The binding site on steroid delta-isomerase poses a mixed chemical problem: a partner must satisfy the backbone hydrogen-bonding groups of a β-strand while accommodating hydrophobic side chains interspersed with charged ones. Here a 75-residue minibinder, which meets the site with a helix and a strand, is varied in steps, each applied to the incumbent, the best design so far. All structures and binding outcomes come from computation rather than measurement.

Target sequence: MADDVVVEDPIGKSVTNPDGTGVKGKDGVASFYDTNIAANRLTITCEETFPSSSENEIAHILVLRSEFEGGFTSEVRGVFTYRVNDDGLITNMRGYWNLEMMNFGKKE

Starting binder sequence: LNRYQREIRAELMSQLLLVKNTPGGTLKMNNGLLITVDENGIATITITDLDTGEEEIYVVDKDDLEDTVDEVLFN

Folding the sequences together gives this model.
């Protein structure tokens, strides 16, 4: 990831980003993942990839499934967009999803 | 061949970083790539040929995961 990366997962206000400005900087993104994601079992499934007319932008349909302590699960399917710089480093990632789209469950 | 497109590589490497740093993390692509990292930090890379069903399997330490994927898929 680039030093000036911005991650909006999801776009807008969320529990993890209440003011909706995203997670900024390579170190900020690493801290976000260490705090909010790393303790959970994460499954990322890429269902479809959409290239663009831009040389620097691509989109995917991703399913993000997490297993939390106690066997609780969340799953969300959304559109995720990526922008890269000329060095091939990600400068922006944006997730089109919201809490109403998320499916919650318990692993049995 | 878009195998070396910088966007696809950069996105995959970002996803690998997420997955390798989570307990039992899994990345599954619709092109036949499956990567799992166990709780001991051992990564299993499975590449399935969608036409034949044949599998290539690589087992590496998670610290070698990005380099192994880069060599196998992009070199």
């Amino acid at each position: 990831m680039a030093d000036d990366v911005v991650v909006e997962d999801p776009i807008g206000k969320s529990v993890t980003n209440p003011d909706g400005t995203g997670v900024k900087g390579k170190d900020g993104v690493a801290s976000f993942y260490d705090t909010n994601i790393a303790a959970n079992r994460l499954t990322i499934t890429c269902e479809e990839t959409f290239p663009s007319s831009s040389e620097n932008e691509i989109a995917h349909i991703l399913v993000l499934r997490s297993e939390f302590e106690g066997g609780f699960t969340s799953e969300v399917r959304g559109v995720f967009t990526y922008r890269v710089n000329d060095d091939g480093l990600i400068t922006n990632m944006r997730g089109y999803w919201n809490l109403e789209m998320m499916n919650f469950g318990k692993k049995e | 061949l878009n195998r070396y497109q910088r966007e696809i590589r950069a996105e995959l490497m970002s996803q690998l970083l997420l997955v390798k740093n989570t307990p039992g993390g899994t990345l599954k692509m619709n092109n036949g790539l499956l990567i799992t990292v166990d709780e001991n930090g051992i990564a299993t890379i499975t590449i399935t040929d969608l036409d034949t069903g044949e599998e290539e399997i690589y087992v590496v330490d998670k610290d070698d995961l990005e380099d192994t994927v880069d060599e196998v898929l992009f070199n």

## Step 1: Positions 26, 27 and 30

With threonine 26 to asparagine, leucine 27 to valine and asparagine 30 to leucine, predicted binding comes out weaker than for the starting design. The original residues line the target strand from Leu42 to Glu47, Thr26 and Asn30 pairing with its backbone. The variant cannot be placed reliably, leaving the cause open.

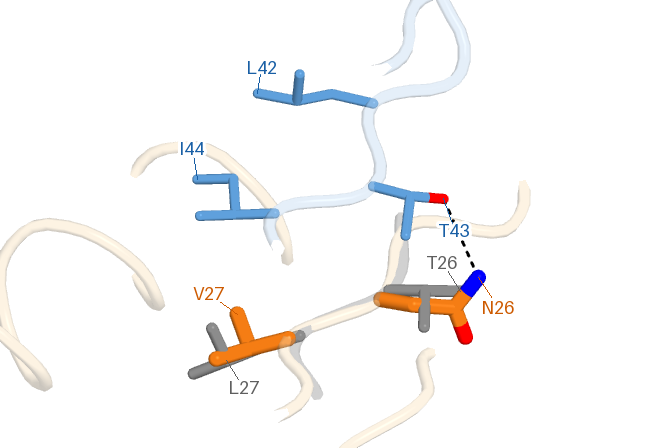
Threonine 26 to asparagine and leucine 27 to valine beside target Leu42, Thr43 and Ile44, with old side chains gray, new ones orange and target residues blue. Each close-up shows one of several predicted models, with close polar atoms joined by dashes; the discussion ignores those that don't recur across predictions.

## Step 2: Positions 10, 15, 18 and 25

Swapping alanine 10 to phenylalanine, glutamine 15 to leucine, leucine 18 to tyrosine and glycine 25 to glutamine is predicted to be detrimental. In the incumbent's helix, Ala10 rests on target Val84, and Gln15 and Leu18 on target Ile44. Added bulk may crowd this face, though no dependable model shows it.

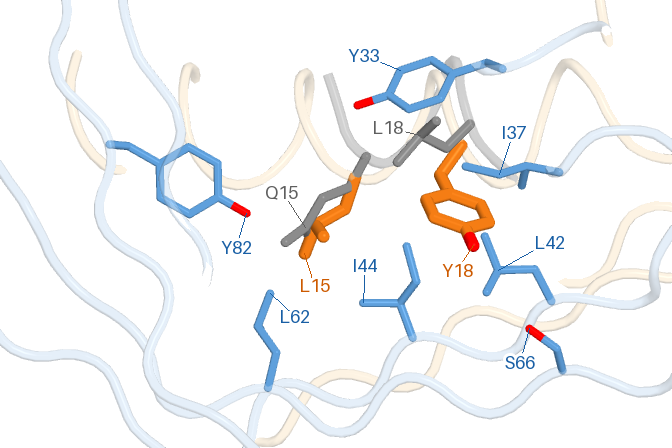
Leucine 18 to tyrosine and glutamine 15 to leucine, overlaid on the earlier pose near target Tyr33 and Ile44.

## Step 3: Positions 22, 23, 26 and 27

For threonine 22 to phenylalanine, proline 23 to glycine, threonine 26 to isoleucine and leucine 27 to valine, the computed outlook is neutral, and the incumbent stays. Phe22 adds target Ala39 and Ile26 adds target Arg41, perhaps offsetting the looser fit of Gly23 and Val27. Backbone pairing at position 26 survives.

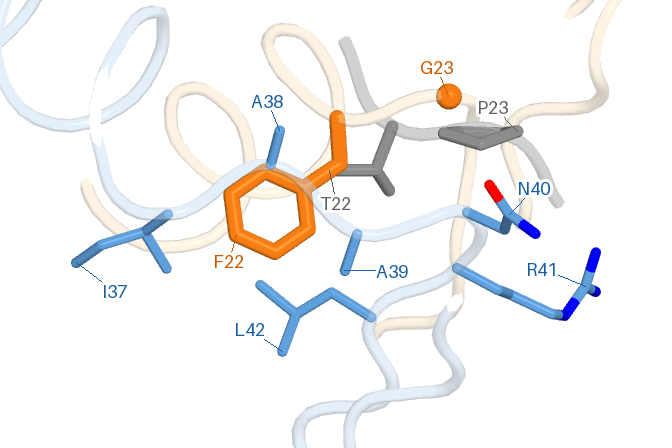
Threonine 22 to phenylalanine and proline 23 to glycine beside target Ile37 through Leu42.

## Step 4: Positions 26, 27 and 28

One would expect swapping threonine 26 to leucine, leucine 27 to methionine and lysine 28 to valine to weaken binding greatly. This binder segment normally pairs with target Leu42, Ile44 and Cys46. Side chains can influence such backbone pairing, but the variant's placement is too uncertain to tell.

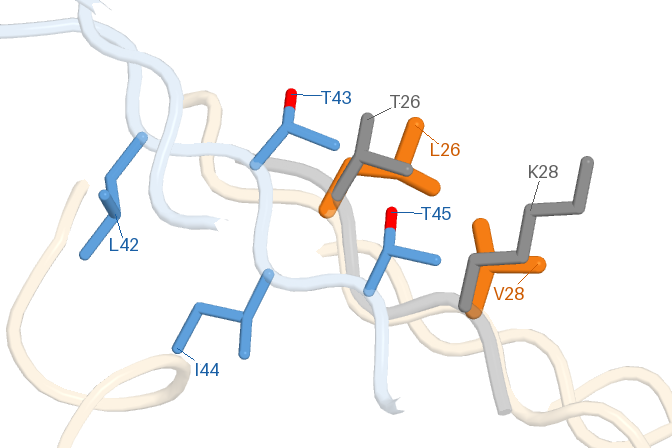
Threonine 26 to leucine and lysine 28 to valine beside target Leu42 through Thr45.

## Step 5: Positions 6, 15, 23 and 28

With arginine 6 to alanine, glutamine 15 to alanine, proline 23 to glycine and lysine 28 to methionine, modelled binding comes out weaker. No trustworthy complex emerges. One possible contributor is that alanine cannot reproduce the hydrogen bonds from Arg6 to target Asn56 and the Asn85 backbone.

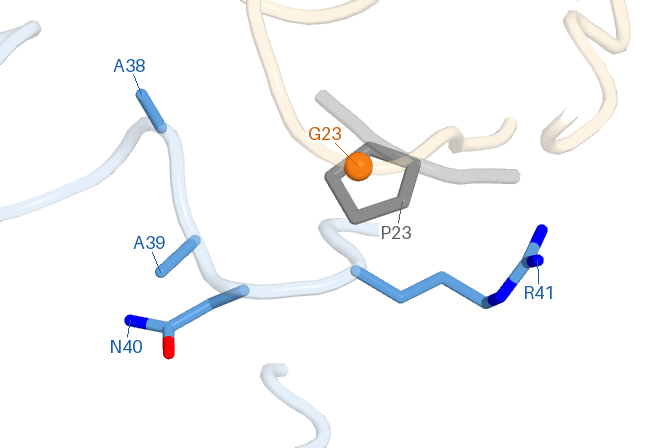
Proline 23 to glycine beside target Ala38 through Arg41.

## Step 6: Positions 11 and 21

Swapping glutamate 11 to phenylalanine and asparagine 21 to tyrosine is predicted to be strongly detrimental. In the incumbent, Glu11 hydrogen-bonds to target His60, and Asn21 only grazes target Ala38. Without a settled pose for the variant, these contacts do not explain so large a loss.

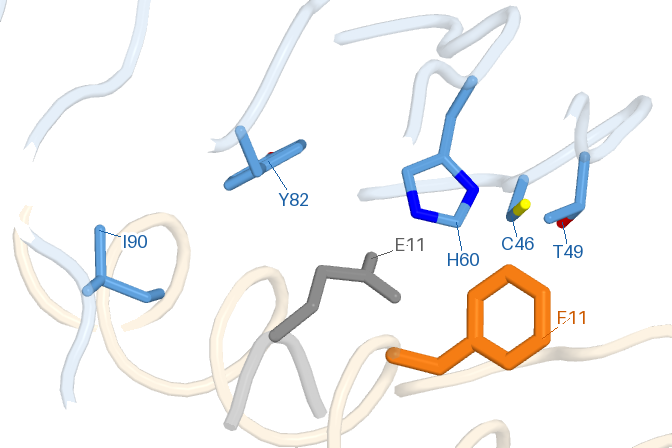
Glutamate 11 to phenylalanine, overlaid on the earlier pose near target His60 and Tyr82.

## Step 7: Positions 7 and 11

For glutamate 7 to leucine and glutamate 11 to tyrosine, the computed outlook is strongly positive, and this variant becomes the incumbent. Leu7 keeps the contacts with target Glu55, Asn56 and Ile58 and adds Val84. One helical turn away, Tyr11 gives up the hydrogen bond to target His60 but lies against His60, Tyr82 and now Leu62. Together the swaps plausibly spare the cost of stripping water from carboxylates while covering more nonpolar surface.

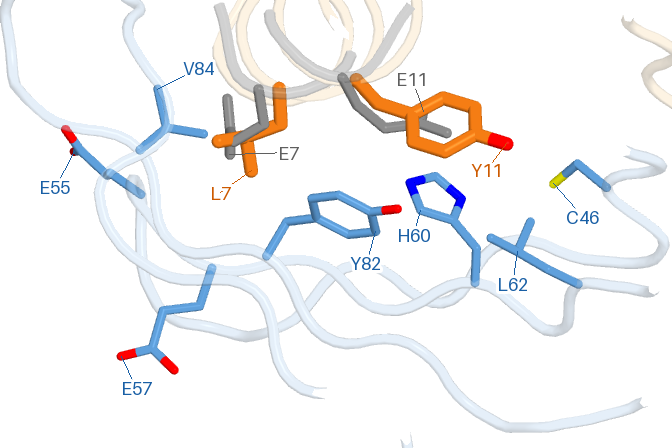
Glutamate 7 to leucine and glutamate 11 to tyrosine beside target Glu55, His60, Leu62, Tyr82 and Val84.

## Step 8: Positions 11 and 23

One would expect a variant taking tyrosine 11 to methionine and proline 23 to tryptophan to bind far more weakly. It removes the ring lying against target His60, Leu62 and Tyr82 and enlarges a loop residue near target Asn40. Either could matter, and the pose is unresolved.

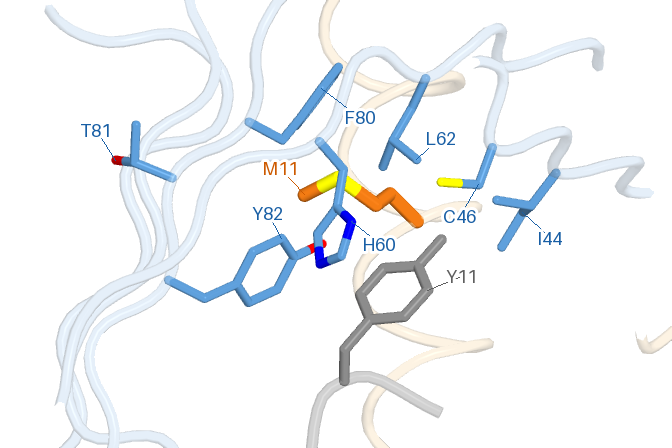
Tyrosine 11 to methionine, overlaid on the earlier pose near target His60, Leu62 and Tyr82.

## Step 9: Positions 17, 24 and 25

With leucine 17 to glutamate, glycine 24 to glutamate and glycine 25 to phenylalanine, predicted binding comes out stronger, and all three swaps carry forward. Whereas Leu17 has no lasting partner, Glu17 hydrogen-bonds to the backbone of target Met1. Glu24 replaces glycine's hydrogen bond to target Arg41 with a salt bridge and pairs with the target backbone at Asn40 and Leu42. Phe25 covers target Leu42, which glycine scarcely reaches. Replacing flexible glycines may also steady the binder strand.

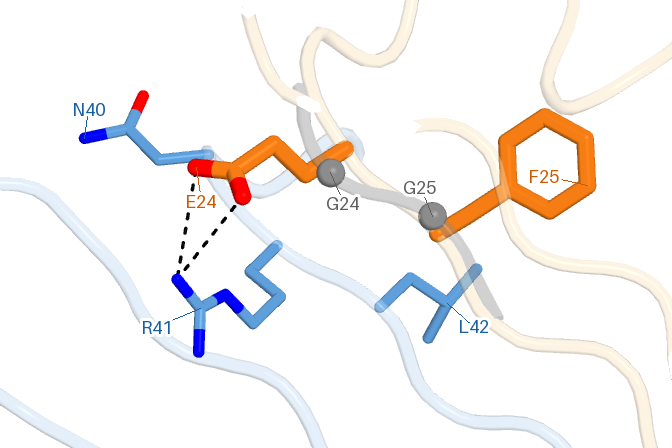
Glycine 24 to glutamate and glycine 25 to phenylalanine beside target Asn40, Arg41 and Leu42.

## Step 10: Positions 3 and 22

Swapping arginine 3 to lysine and threonine 22 to valine is predicted to be neutral, and neither is kept. Lys3 preserves a positive side chain against target Glu55. Val22, lacking a hydroxyl, trades a hydrogen bond to target Tyr33 for contact with Arg41, apparently an even exchange.

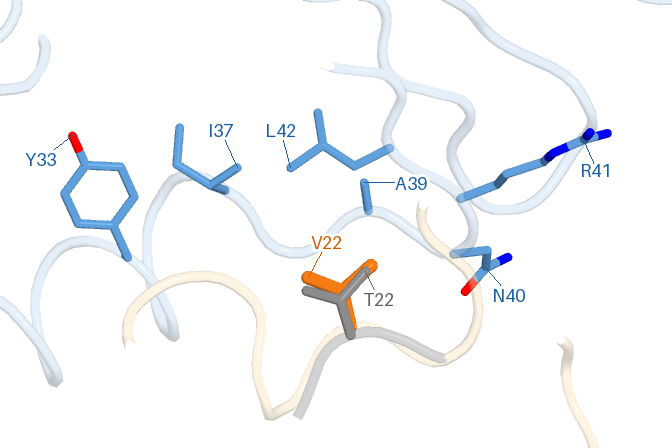
Threonine 22 to valine near target Tyr33 and Arg41.

## Step 11: Positions 3, 10, 22 and 30

For arginine 3 to lysine, alanine 10 to tryptophan, threonine 22 to isoleucine and asparagine 30 to arginine, the computed outlook is strongly negative. Trp10 still meets target Val84, but binder Arg6 loses its hydrogen bonds to target Asn56 and Asn85, and Lys3 and Leu7 no longer rest on target Glu55. The large indole may wedge the helix away, although its effect is not isolated.

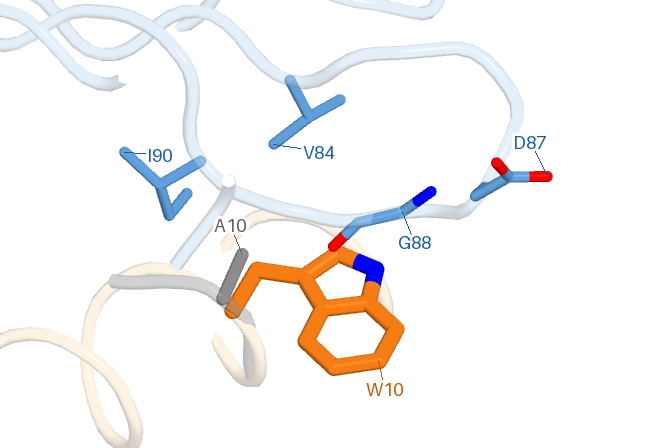
Alanine 10 to tryptophan beside target Val84, Gly88 and Ile90.

## Step 12: Positions 27 and 30

One would expect swapping leucine 27 to lysine and asparagine 30 to methionine to weaken binding sharply. The incumbent's residues only brush target Ile44 and Cys46 through Thr49, respectively. A charge beside nonpolar Ile44 could be costly, but no reliable structure supports that inference.

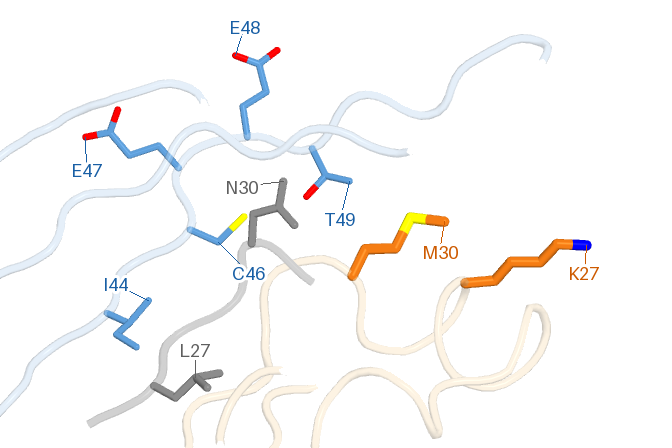
Asparagine 30 to methionine and leucine 27 to lysine, overlaid on the earlier pose near target Ile44 and Cys46 through Thr49.

## Step 13: Positions 14 and 22

With serine 14 to valine and threonine 22 to leucine, modelled binding comes out about equal, leaving the incumbent in place. Val14 reaches target Met1 as well as Ile90, and Leu22 exchanges the hydrogen bond to target Tyr33 for nonpolar contact with Ile37 and Leu42. Losses at binder Glu17 and Phe25 may cancel these gains.

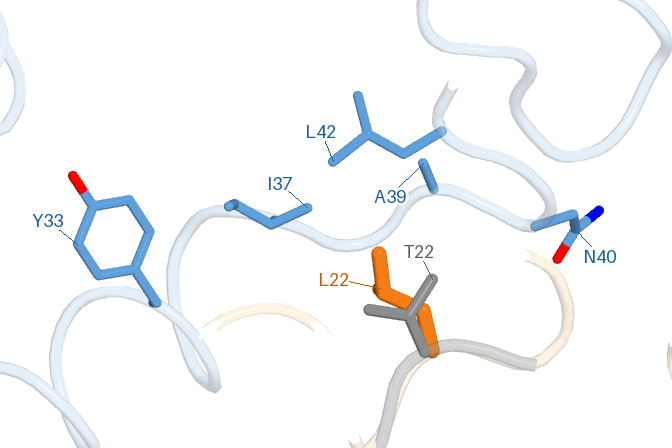
Threonine 22 to leucine beside target Tyr33, Ile37 and Leu42.

## Step 14: Positions 6 and 17

Swapping arginine 6 to leucine and glutamate 17 to isoleucine is predicted to be detrimental. Arg6 hydrogen-bonds to target Asn56 and the backbones of Glu55 and Asn85, and Glu17 to target Met1. Neither hydrocarbon replacement holds a stable contact, suggesting that at least one of these polar attachments matters.

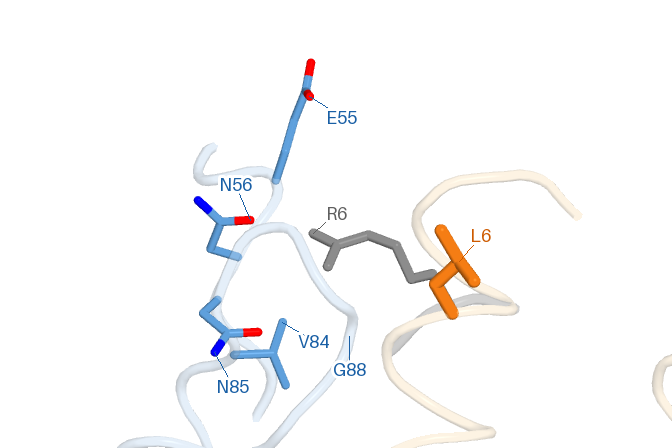
Arginine 6 to leucine near target Glu55, Asn56 and Asn85.

## Step 15: Positions 11 and 22

For tyrosine 11 to phenylalanine and threonine 22 to valine, the computed outlook is neutral, so the incumbent stands. Phe11 retains target His60, Leu62 and Tyr82 as neighbours, implying that tyrosine's hydroxyl is dispensable here. Val22 gives up target Tyr33 for Ala38.

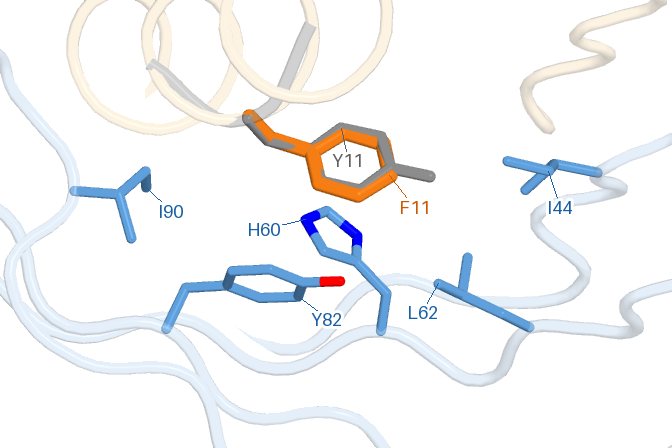
Tyrosine 11 to phenylalanine beside target His60, Leu62 and Tyr82.

## Step 16: Positions 3, 7, 28 and 30

One would expect weaker binding after swapping arginine 3 to lysine, leucine 7 to isoleucine, lysine 28 to isoleucine and asparagine 30 to methionine. Lys3 gains a salt bridge to target Glu55 and Ile28 maintains strand pairing, but Ile7 misses target Glu55 and Val84, and binder Tyr11 loses target Leu62. Branching nearer the backbone may fit position 7 less well.

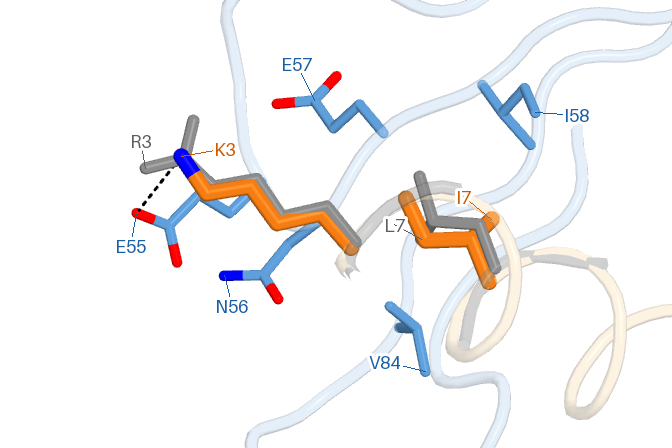
Leucine 7 to isoleucine and arginine 3 to lysine near target Glu55, Ile58 and Val84.

## Step 17: Positions 3, 11, 21 and 23

With arginine 3 to lysine, tyrosine 11 to phenylalanine, asparagine 21 to tyrosine and proline 23 to serine, predicted binding comes out stronger, giving a new incumbent. Lys3 forms a salt bridge with target Glu55, and Phe11 keeps the ring's contacts. Where Asn21 hydrogen-bonds to target Asp34, Tyr21 spreads across target Tyr33, Asp34 and Ala38 and pairs with the Ala39 backbone. Ser23, free of proline's ring, pairs with the backbone of target Asn40.

Steps 10 and 15 point to the loop swaps as the likelier source of the gain, without isolating them. Phe11 and Tyr21 also appear in the much poorer variant of step 6, so their value seems to depend on the surrounding sequence.

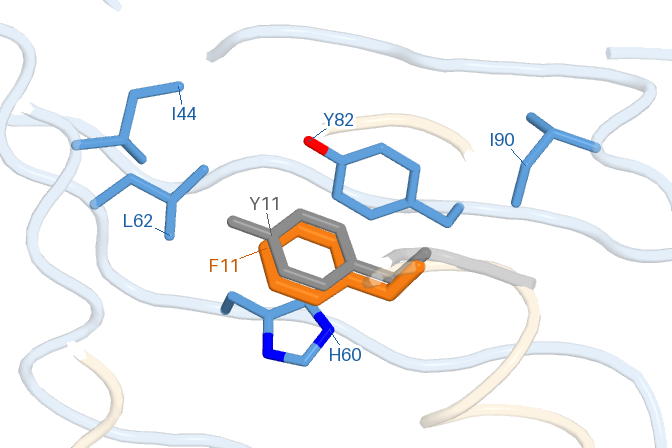
Tyrosine 11 to phenylalanine among target Ile44, His60, Leu62, Tyr82 and Ile90.

## Step 18: Positions 7, 8, 11 and 28

Swapping leucine 7 to phenylalanine, isoleucine 8 to leucine, phenylalanine 11 to leucine and lysine 28 to isoleucine is predicted to be strongly detrimental. Phe7 adds target Glu57, but Leu11 falls short of target Leu62. The binder also loses the Lys3 salt bridge and the bond from Arg6 to target Asn56, perhaps because redistributed bulk shifts the helix.

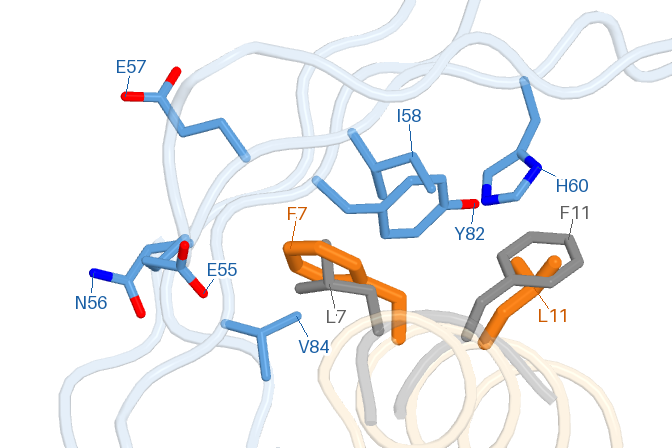
Leucine 7 to phenylalanine and phenylalanine 11 to leucine beside target Glu55 through Ile58, His60 and Tyr82.

## Step 19: Positions 6, 11, 21 and 23

For arginine 6 to valine, phenylalanine 11 to histidine, tyrosine 21 to isoleucine and serine 23 to tyrosine, the computed outlook is strongly negative. Valine cannot supply arginine's hydrogen bonds around target Asn56, and histidine offers target Leu62 a more polar ring. With the bound arrangement uncertain, the loss cannot be apportioned.

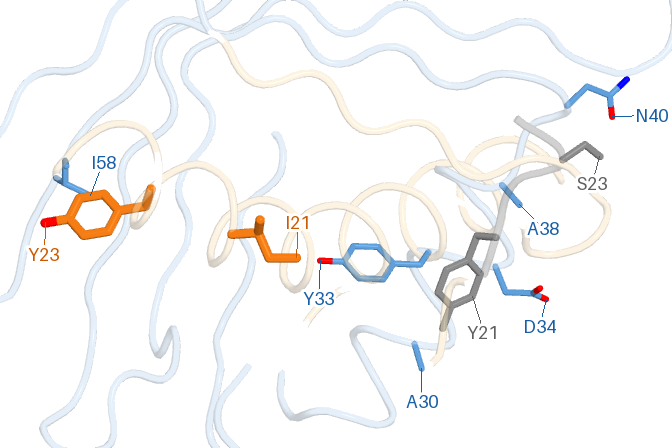
Serine 23 to tyrosine and tyrosine 21 to isoleucine, overlaid on the earlier pose near target Tyr33, Asp34, Ala38 and Asn40.

## What the predictions favor

The best design overall is that of step 17, which builds on steps 7 and 9 and is predicted to bind far better than the start.

Final binder sequence: LNKYQRLIRAFLMSQLELVKYTSEFTLKMNNGLLITVDENGIATITITDLDTGEEEIYVVDKDDLEDTVDEVLFN

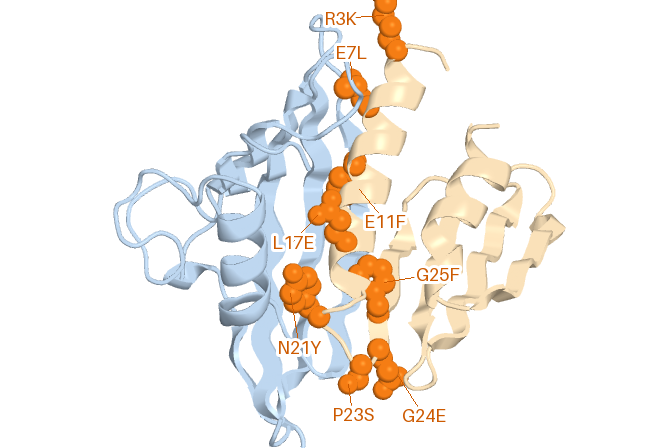
The final complex, with the target pale blue, the binder pale orange and side chains that differ from the start as orange spheres.

On the binder helix, the predictions favor leucine at position 7 against target Ile58 and Val84, together with phenylalanine or tyrosine at 11 against target His60, Leu62 and Tyr82. Around this core they favor a small residue at 10, arginine at 6 to hydrogen-bond with the target loops, and a positive side chain at 3 near target Glu55.

Further along, they favor backbone pairing with the target from Ala39 to Cys46. The supporting binder residues are favored as groups: Tyr21 with Ser23 in the loop, and Glu17 with Glu24 and Phe25, which meet target Met1, Arg41 and Leu42, respectively. Binder position 22 tolerates varied side chains.

The swaps to avoid, each judged only in combination with others, put bulk at position 10, remove Arg6, replace Leu7 with isoleucine or phenylalanine, exchange the six-membered ring at 11 for methionine, leucine or histidine, or place a positive charge at 27 beside target Ile44.